# Editing an antibody Fv against a PaaI family thioesterase

The target was a PaaI family thioesterase from Pseudomonadota.

Target sequence: MDRPVPPEGWKAMEFPGLIGRLGPLLSQRNGDGWRYGLVVEPMHTNVLGIVHGGTLMTLLDQTATLEAVWRTRERSIVTISMTTRFLGAGRLGDLLVGEGRLTKVTRSLIFLEAAISAGGEPVADASVIMKRTGTGGKE

Starting Fv, numbered sequentially along its heavy (H:) and light (L:) chains: VH: EVQLLESGGGLVQPGGSLRLSCAASGFTISSKIMGWVRQAPGKGLEWVSSIITAAGYTYYADSVKGRFTISRDNSKNTLYLQMNSLRAEDTAVYYCAKIAVPGSDNDGGYWGQGTLVTVSS VL: DIQMTQSPSSLSASVGDRVTITCRASQYIGLLLNWYQQKPGKAPKLLIYSASNLQSGVPSRFSGSGSGTDFTLTISSLQPEDFATYYCQQLGSLRFTFGQGTKVEIK

In silico complex, binder last:
């Protein structure tokens, strides 16, 4: 089966590893920033058939990471904290839409809020802290 | 009240084309999984095609891939099946369906009454 | 594709009987299975979605069970209007294949 064409206004992103396997992750310009998309397929669902909490956390983390890179141009970052709320069920066939908002940047830390919706309805959100790991940082 | 109404069936010669329509009422087809299912005379149900309407991602049975195209027009609340290069074995009643999925605050799964396609010399 | 095998292909039963129909998937599909009823000359009708959830308006004598690869539709006390053909459908891939059907006939 050939990879489907992205929805109008969306572009497929190529990532290795986990994101590539769950993907394609989609992106769309949104004002001076971006929002991200994932079409829900059976592999994204839990044993109950709704979107797995781990899928949502992965999309929240990736959304926050991409927003942090976009706003700060720092690519060497790792997530050190993510506090997630699961607000509604994502369903097979939904287009999950992720948006991030940078809230604070310090010398070594980046603070973000990230949210996922489907059809305009809230599905999950998170408060995220990332640490810059640059050449000067130790683990 | 939810309704799905198929149209566009008829008699066509092998190699010909038809375009089926499915008008939906009582719900919006956006952000749904919609599909076409066919049933040859005296036979069981055969999945033909499906579409994730939020994204336009489409899927086809191997028997129709390359010949049939599923599509939708969200503004008209209508699902389509373009059928090209028709063969005798495509003769069936074609049903439009909304697929019920888990986790729905949902209005369920629904089928149209079907439209007959006959492919005969 | 995920193949769905229904058993039996047909059965004869009397009003009041308990009837069971099974469906086996060729690979793990979790709870992503729907059951349908079809009467002659009519469109199919959803009975059960997500393996065990009753569609609105379906009588409580219908129930579904199972997960993974093995699923069962049960009619606890068969009624005259239940003589029909029953199909399972998997949603474990977005290629939503059906079982071959089980015809339930009056004895």
């Amino acid at each position: 089966m050939d990879r489907p064409v992205p929805p109008e206004g969306w572009k497929a992103m190529e990532f290795p590893g986990l994101i590539g396997r769950l993907g394609p992750l989609l992106s769309q310009r949104n004002g001076d920033g971006w929002r991200y998309g994932l079409v829900v397929e059976p592999m994204h669902t839990n044993v109950l058939g709704i979107v797995h909490g781990g899928t949502l956390m992965t999309l929240l983390d990736q959304t926050a990471t991409l927003e942090a890179v976009w706003r700060t141009r720092e690519r060497s970052i790792v997530t050190i904290s993510m506090t997630t709320r699961f607000l509604g069920a994502g369903r097979l066939g939904d287009l999950l839409v992720g948006e991030g908002r940078l809230t604070k940047v310090t010398r070594s830390l980046i603070f973000l809020e990230a949210a996922i919706s489907a059809g305009g309805e809230p599905v999950a959100d998170a408060s995220v802290i990332m640490k810059r790991t640059g050449t000067g940082g130790k683990e | 009240e939810v309704q799905l109404l198929e149209s566009g069936g008829g008699l066509v010669q092998p190699g010909g084309s038809l375009r089926l329509s499915c008008a939906a009422s009582g719900f919006t087809i956006s952000s749904k999984i919609m599909g076409w299912v066919r049933q040859a005379p005296g036979k069981g149900l055969e999945w033909v095609s499906s579409i994730i309407t939020a994204a336009g991602y489409t899927y086809y049975a191997d028997s129709v891939k390359g010949r049939f195209t599923i599509s939708r027009d969200n503004s008209k609340n209508t699902l389509y099946l373009q059928m090209n290069s028709l063969r005798a074995e495509d003769t069936a009643v074609y049903y439009c369906a909304k697929i019920a999925v888990p986790g729905s605050d949902n209005d369920g799964g629904y089928w149209g009454q079907g439209t007959l396609v006959t492919v005969s010399s | 594709d995920i193949q769905m095998t229904q058993s039996p292909s047909s059965l004869s039963a009397s009003v009041g009987d308990r009837v069971t129909i099974t469906c086996r998937a060729s690979q793990y599909i979790g709870l992503l299975l729907n059951w349908y009823q079809q009467k002659p000359g009519k469109a199919p009708k959803l009975l059960i979605y997500s393996a065990s959830n009753l569609q609105s308006g379906v009588p409580s004598r219908f129930s579904g069970s199972g997960s993974g690869t093995d699923f069962t539709l049960t009619i606890s006390s068969l009624q005259p209007e239940d003589f029909a053909t029953y199909y399972c459908q998997q949603l474990g891939s977005l290629r939503f294949t059906f079982g071959q059907g089980t015809k339930v006939e009056i004895k």

All structures and binding effects described here were predicted by computation, not measured in a laboratory.

## CDR-H3 and target R91

The first mutant carried H:D105R, replacing a CDR-H3 aspartate that had no consistent contact with the target. Predicted binding was essentially unchanged, so the starting Fv remained the working design. The arginine formed a salt bridge with target D94 and a hydrogen bond to the backbone of target A89. It also rested against target R91, hydrogen-bonding to it through its own backbone. Bringing these positive side chains together may have cancelled the benefit.

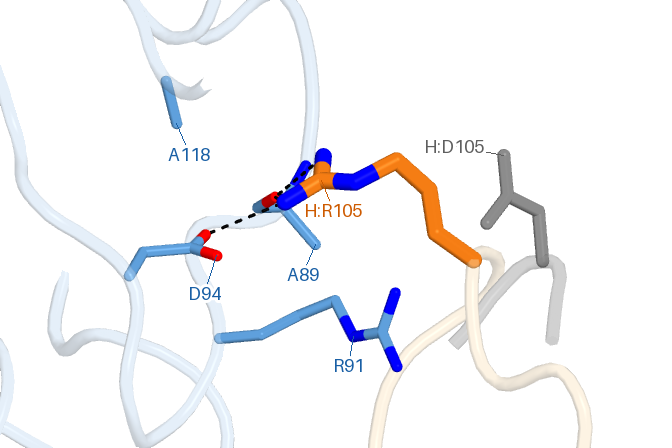
H:D105R is shown with the old side chain in gray, the new one in orange, and target A89, R91 and D94 in blue. In every panel, a dashed line is a polar contact in that particular model; the text follows the consensus of the predictions, so the two can differ.

## CDR-H2 and the surface around target V39

The next mutant combined H:I52K, H:P102R and H:S104N. H:I52 had lain against target V39 and G93, H:P102 had touched target G49, and H:S104 had hydrogen-bonded to target R91. Predicted binding was far weaker, and the edits were dropped. No reliable bound arrangement emerged. Placing a charged lysine against a nonpolar patch was a plausible cause, though either CDR-H3 edit could have contributed.

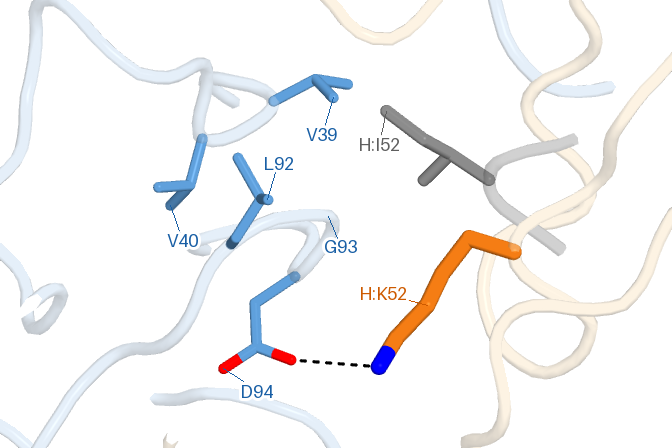
H:I52K is shown with target V39, L92, G93 and D94.

H:Y57W was paired with H:P102V, replacing a tyrosine that contacted target P4 and V39 and the proline beside target G49. This mutant was predicted to bind about as tightly as the working design and was not kept. The tryptophan retained the tyrosine's partners, reached target P24 and hydrogen-bonded to the backbone of target V5. The valine still met target G49, and H:D107 gained a salt bridge with target R91. The contacts did not explain the lack of improvement, although losing proline's rigidity might have offset a gain.

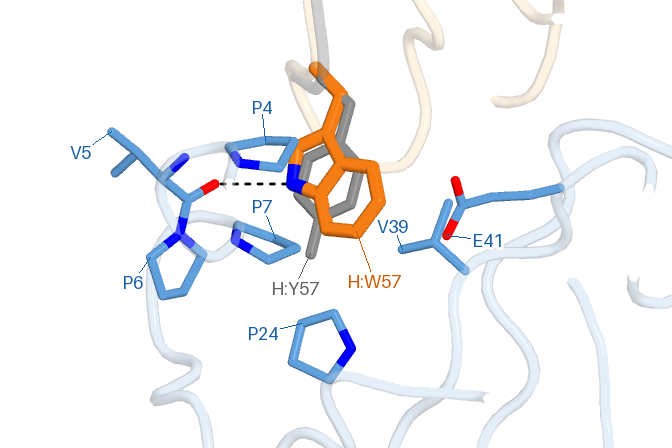
H:Y57W appears beside target P4, V5, P24 and V39.

H:A55R alone changed an alanine that sat against target V39. The edit was predicted to diminish binding greatly, so the alanine stayed. The Fv could not be placed on the target with confidence. A long, charged side chain probably fitted poorly where a methyl group had met a nonpolar surface.

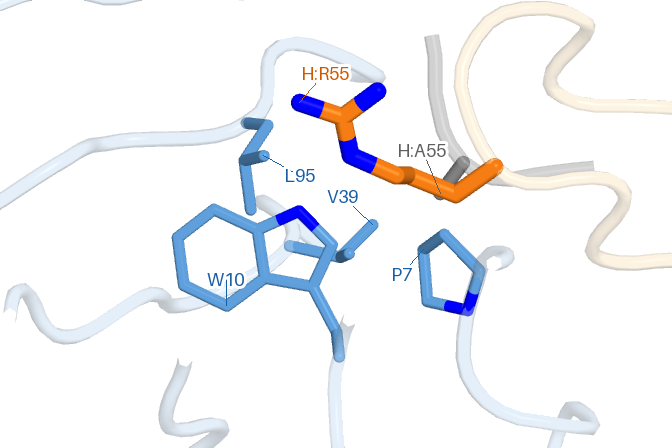
H:A55R is drawn with target P7, W10, V39 and L95.

Another mutant joined H:Y57Q, at the tyrosine over target P4 and V39, with L:S93G, at a CDR-L3 serine that grazed target P42. It was predicted to bind far more weakly and was discarded. The complex was too uncertain for its contacts to be read. Glutamine lacks a broad aromatic face and glycine can loosen a loop, so either edit might have been responsible.

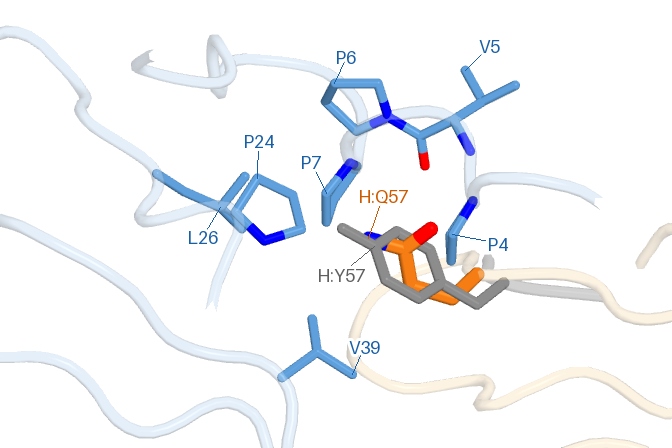
H:Y57Q is shown near target P4, V5, P24 and V39.

H:A55G removed the methyl group touching target V39, while H:N106S changed a CDR-H3 residue with no persistent target contact. Predicted binding was weaker, and the starting Fv was again retained. Neither new residue held a contact. H:G56 gained a backbone-to-backbone hydrogen bond with target V5, and H:K32 came near the similarly charged target R91. Lost packing, added flexibility or that repulsion may have outweighed the new bond.

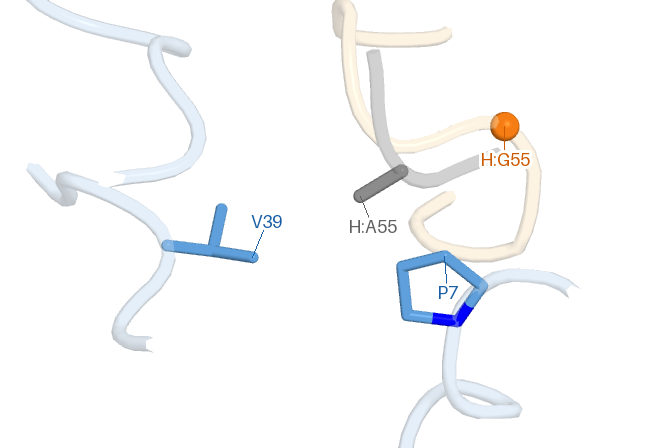
H:A55G appears with target P7 and V39.

## Heavy and light loops across the interface

H:Y57W, H:G103Y and L:L31I were then made together. H:Y57 had contacted target P4 and V39, H:G103 had only brushed target I50 and R91, and L:L31 in CDR-L1 had leaned on target L48. The combination was predicted to boost binding and became the working design.

H:W57 lay against target P4, P24, V39 and E41 and hydrogen-bonded to the backbone of target V5. H:Y103 settled against target I50, while L:I31 kept the contact with target L48. The larger aromatic side chains probably covered more nonpolar surface, but no edit could be credited individually.

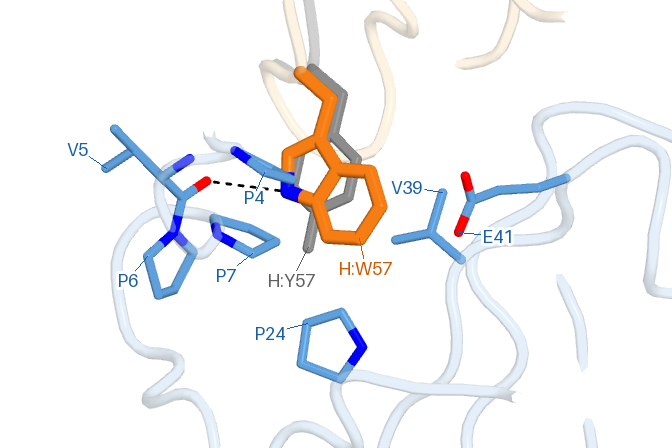
H:Y57W is drawn among target P4, V5, P24, V39 and E41.

The following mutant carried H:W57I and H:S104Q, replacing that broadly engaged tryptophan and a serine that now only skimmed target R91. Predicted binding weakened, and neither edit was carried forward. The isoleucine touched target P4 and V39 but lost target P24, E41 and the bond to V5. The glutamine remained marginal, and H:A55 gained contact with target P7. Hydrophobicity alone seemed a poor substitute for tryptophan's reach and hydrogen-bonding ability, although the glutamine's effect was not separated.

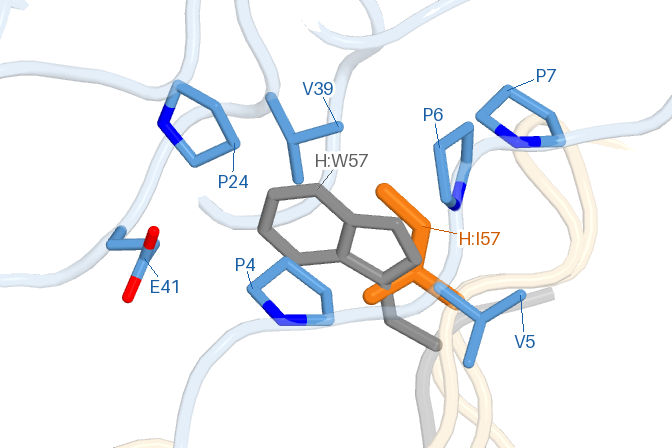
H:W57I is shown beside target P4, V5, P24, V39 and E41.

Next came H:Y59R, L:L32Y and L:R95H. In the working design, H:Y59 grazed target E41, L:L32 rested on target P42, and L:R95 had no lasting contact. Much weaker binding was predicted, so the set was rejected. Yet L:Y32 touched target P42 and L92 and hydrogen-bonded to target T45 and the backbone of target G49. H:R59 brushed target P4 and E41, and L:H95 stayed unengaged. Elsewhere, H:A55 reached target P7 and H:Y103 reached target G49. These contacts did not account for the loss, a reminder that a busier interface need not be a better one.

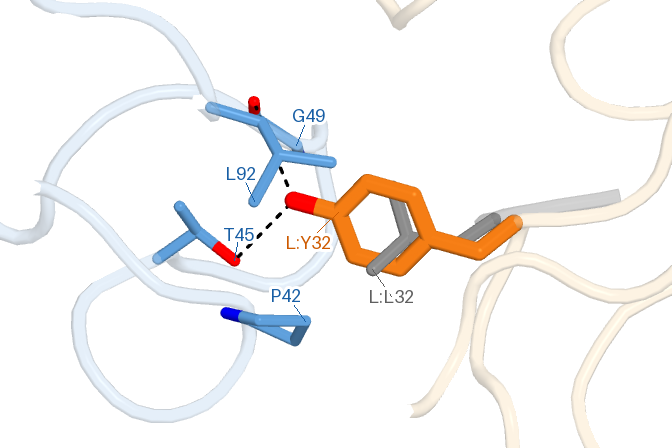
L:L32Y appears with target P42, T45, G49 and L92.

## The patch at target V39, L92 and G93

H:I52L alone altered the isoleucine lying against target V39 and G93. The mutant was predicted to bind more tightly and became the working design. The leucine kept only the contact with target G93, so added contacts were not the explanation. Leucine branches farther from the backbone than isoleucine, which may have eased crowding while keeping the site nonpolar.

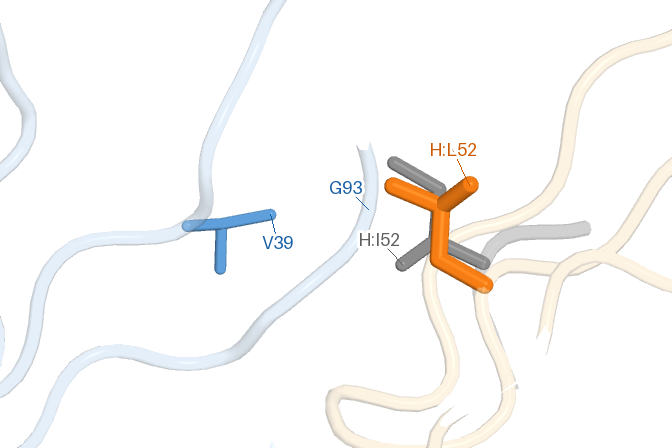
H:I52L is shown with target V39 and G93.

H:W57V was combined with L:L91F. The tryptophan had covered target P4, P24 and V39 and bonded to the backbone of target V5, while the CDR-L3 leucine had touched target L92. Together the edits were predicted to diminish binding, and both were dropped. The valine met target P4, P7 and V39 but lost target P24 and the hydrogen bond, and H:A55 also reached target P7. The phenylalanine contacted target L92, whereas H:V101 no longer did. Losing tryptophan was again a likely cost, and the bulkier L:F91 may have displaced H:V101.

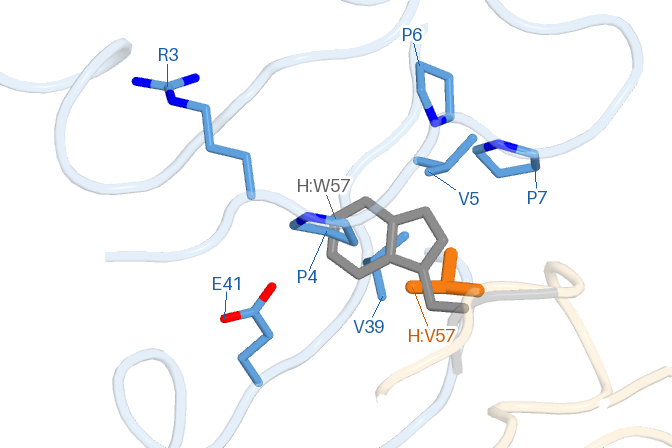
H:W57V is drawn near target P4, V5, P7 and V39.

## Around target R91, P7 and P42

H:S104D and H:D105R changed neighbors in CDR-H3, where the serine had lightly touched target R91 and the aspartate had no regular partner. Predicted binding was stronger, and both edits entered the working design. H:D104 only grazed target R91, and H:R105 placed a like charge near it, so the contacts offered no clear explanation. Moving the negative charge to H:104 might have balanced the nearby arginines. H:D105R alone had made little difference, but in an earlier background, so the credit belonged to the pair.

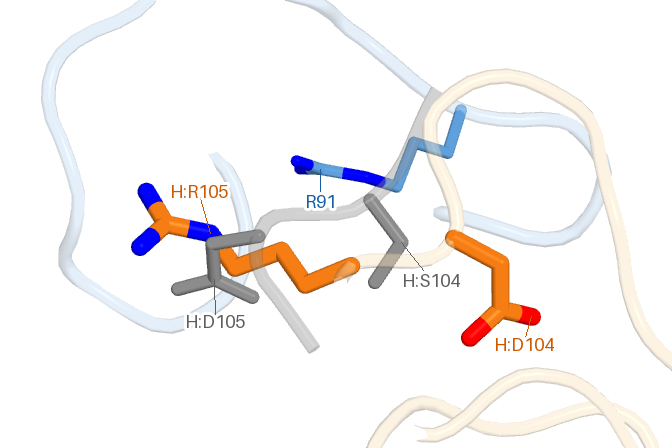
H:S104D and H:D105R are shown beside target R91.

H:A55V and H:R105Q replaced the alanine on target V39 and the arginine near target R91. This mutant was predicted to bind more weakly, leaving the working design unchanged. The valine contacted target P7, V39 and L95, and the glutamine lay against target R91 without the charge conflict. Despite these attractive contacts, the branched valine may have crowded its site, or the arginine may have helped in a way the contacts did not reveal.

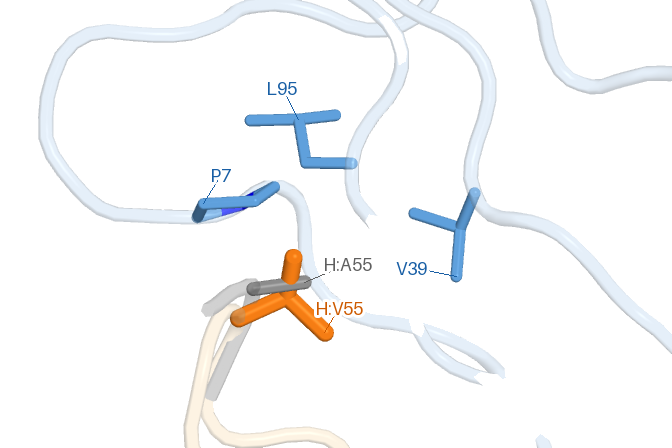
H:A55V appears with target P7, V39 and L95.

L:L94F enlarged a CDR-L3 leucine that rested against target E41 and P42. Predicted binding stayed about the same, and the leucine was retained. The phenylalanine kept those partners and also reached target L92. The site apparently had room for a ring but gained little from it.

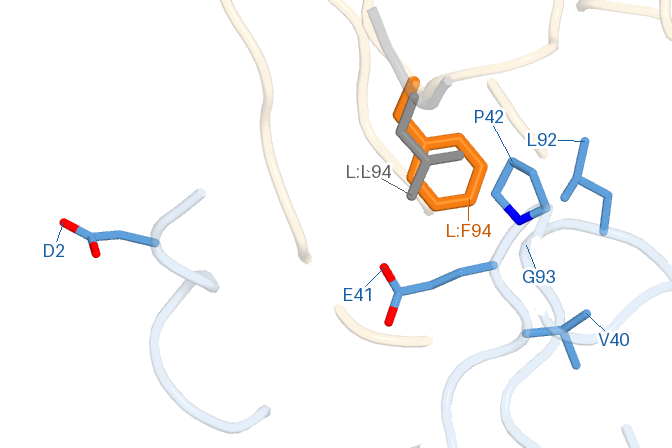
L:L94F is drawn with target E41, P42 and L92.

## The whole interface

The best design overall carried H:I52L, H:Y57W, H:G103Y, H:S104D, H:D105R and L:L31I. It was predicted to bind far more tightly than the starting Fv, with a confidently modelled interface.

Final design: VH: EVQLLESGGGLVQPGGSLRLSCAASGFTISSKIMGWVRQAPGKGLEWVSSILTAAGWTYYADSVKGRFTISRDNSKNTLYLQMNSLRAEDTAVYYCAKIAVPYDRNDGGYWGQGTLVTVSS VL: DIQMTQSPSSLSASVGDRVTITCRASQYIGILLNWYQQKPGKAPKLLIYSASNLQSGVPSRFSGSGSGTDFTLTISSLQPEDFATYYCQQLGSLRFTFGQGTKVEIK

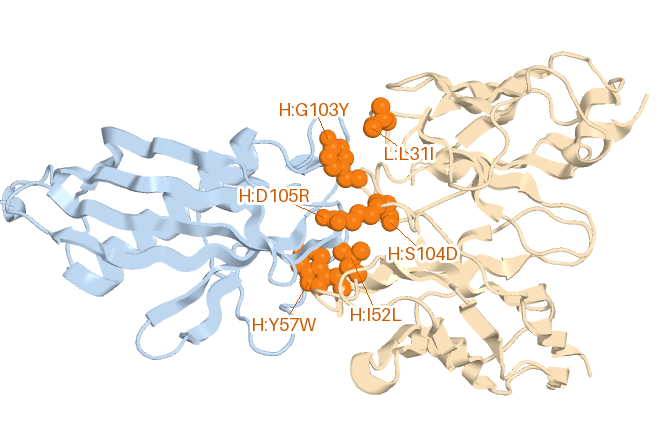
The whole final complex is shown with the target in pale blue, the binder in pale orange and the side chains that differ from the start as orange spheres.

The predictions favored a largely nonpolar interface with closely fitted side chains. In CDR-H2, they favored leucine at H:52 against target G93, a small alanine at H:55 against target V39, and tryptophan at H:57, spanning target P4, P24 and V39 and bonding to the backbone of target V5. In CDR-H3, the preferred combinations placed tyrosine at H:103, touching target I50 and bonding through its backbone to target R91, followed by an aspartate and arginine pair.

Nonpolar residues carried the rest. H:I33, H:V101 and L:L91 surrounded target L92, H:P102 met target G49, L:I31 met target L48, and L:L32 and L:L94 lay against target P42.

The clearest thing to avoid was arginine at H:55. The predictions also disfavored mutants with glycine or valine there, lysine at H:52, smaller nonaromatic residues at H:57, or aromatic rings at L:32 or L:91, though each came with other edits. Overall, they appeared to reward a suitable size and shape more reliably than additional contacts.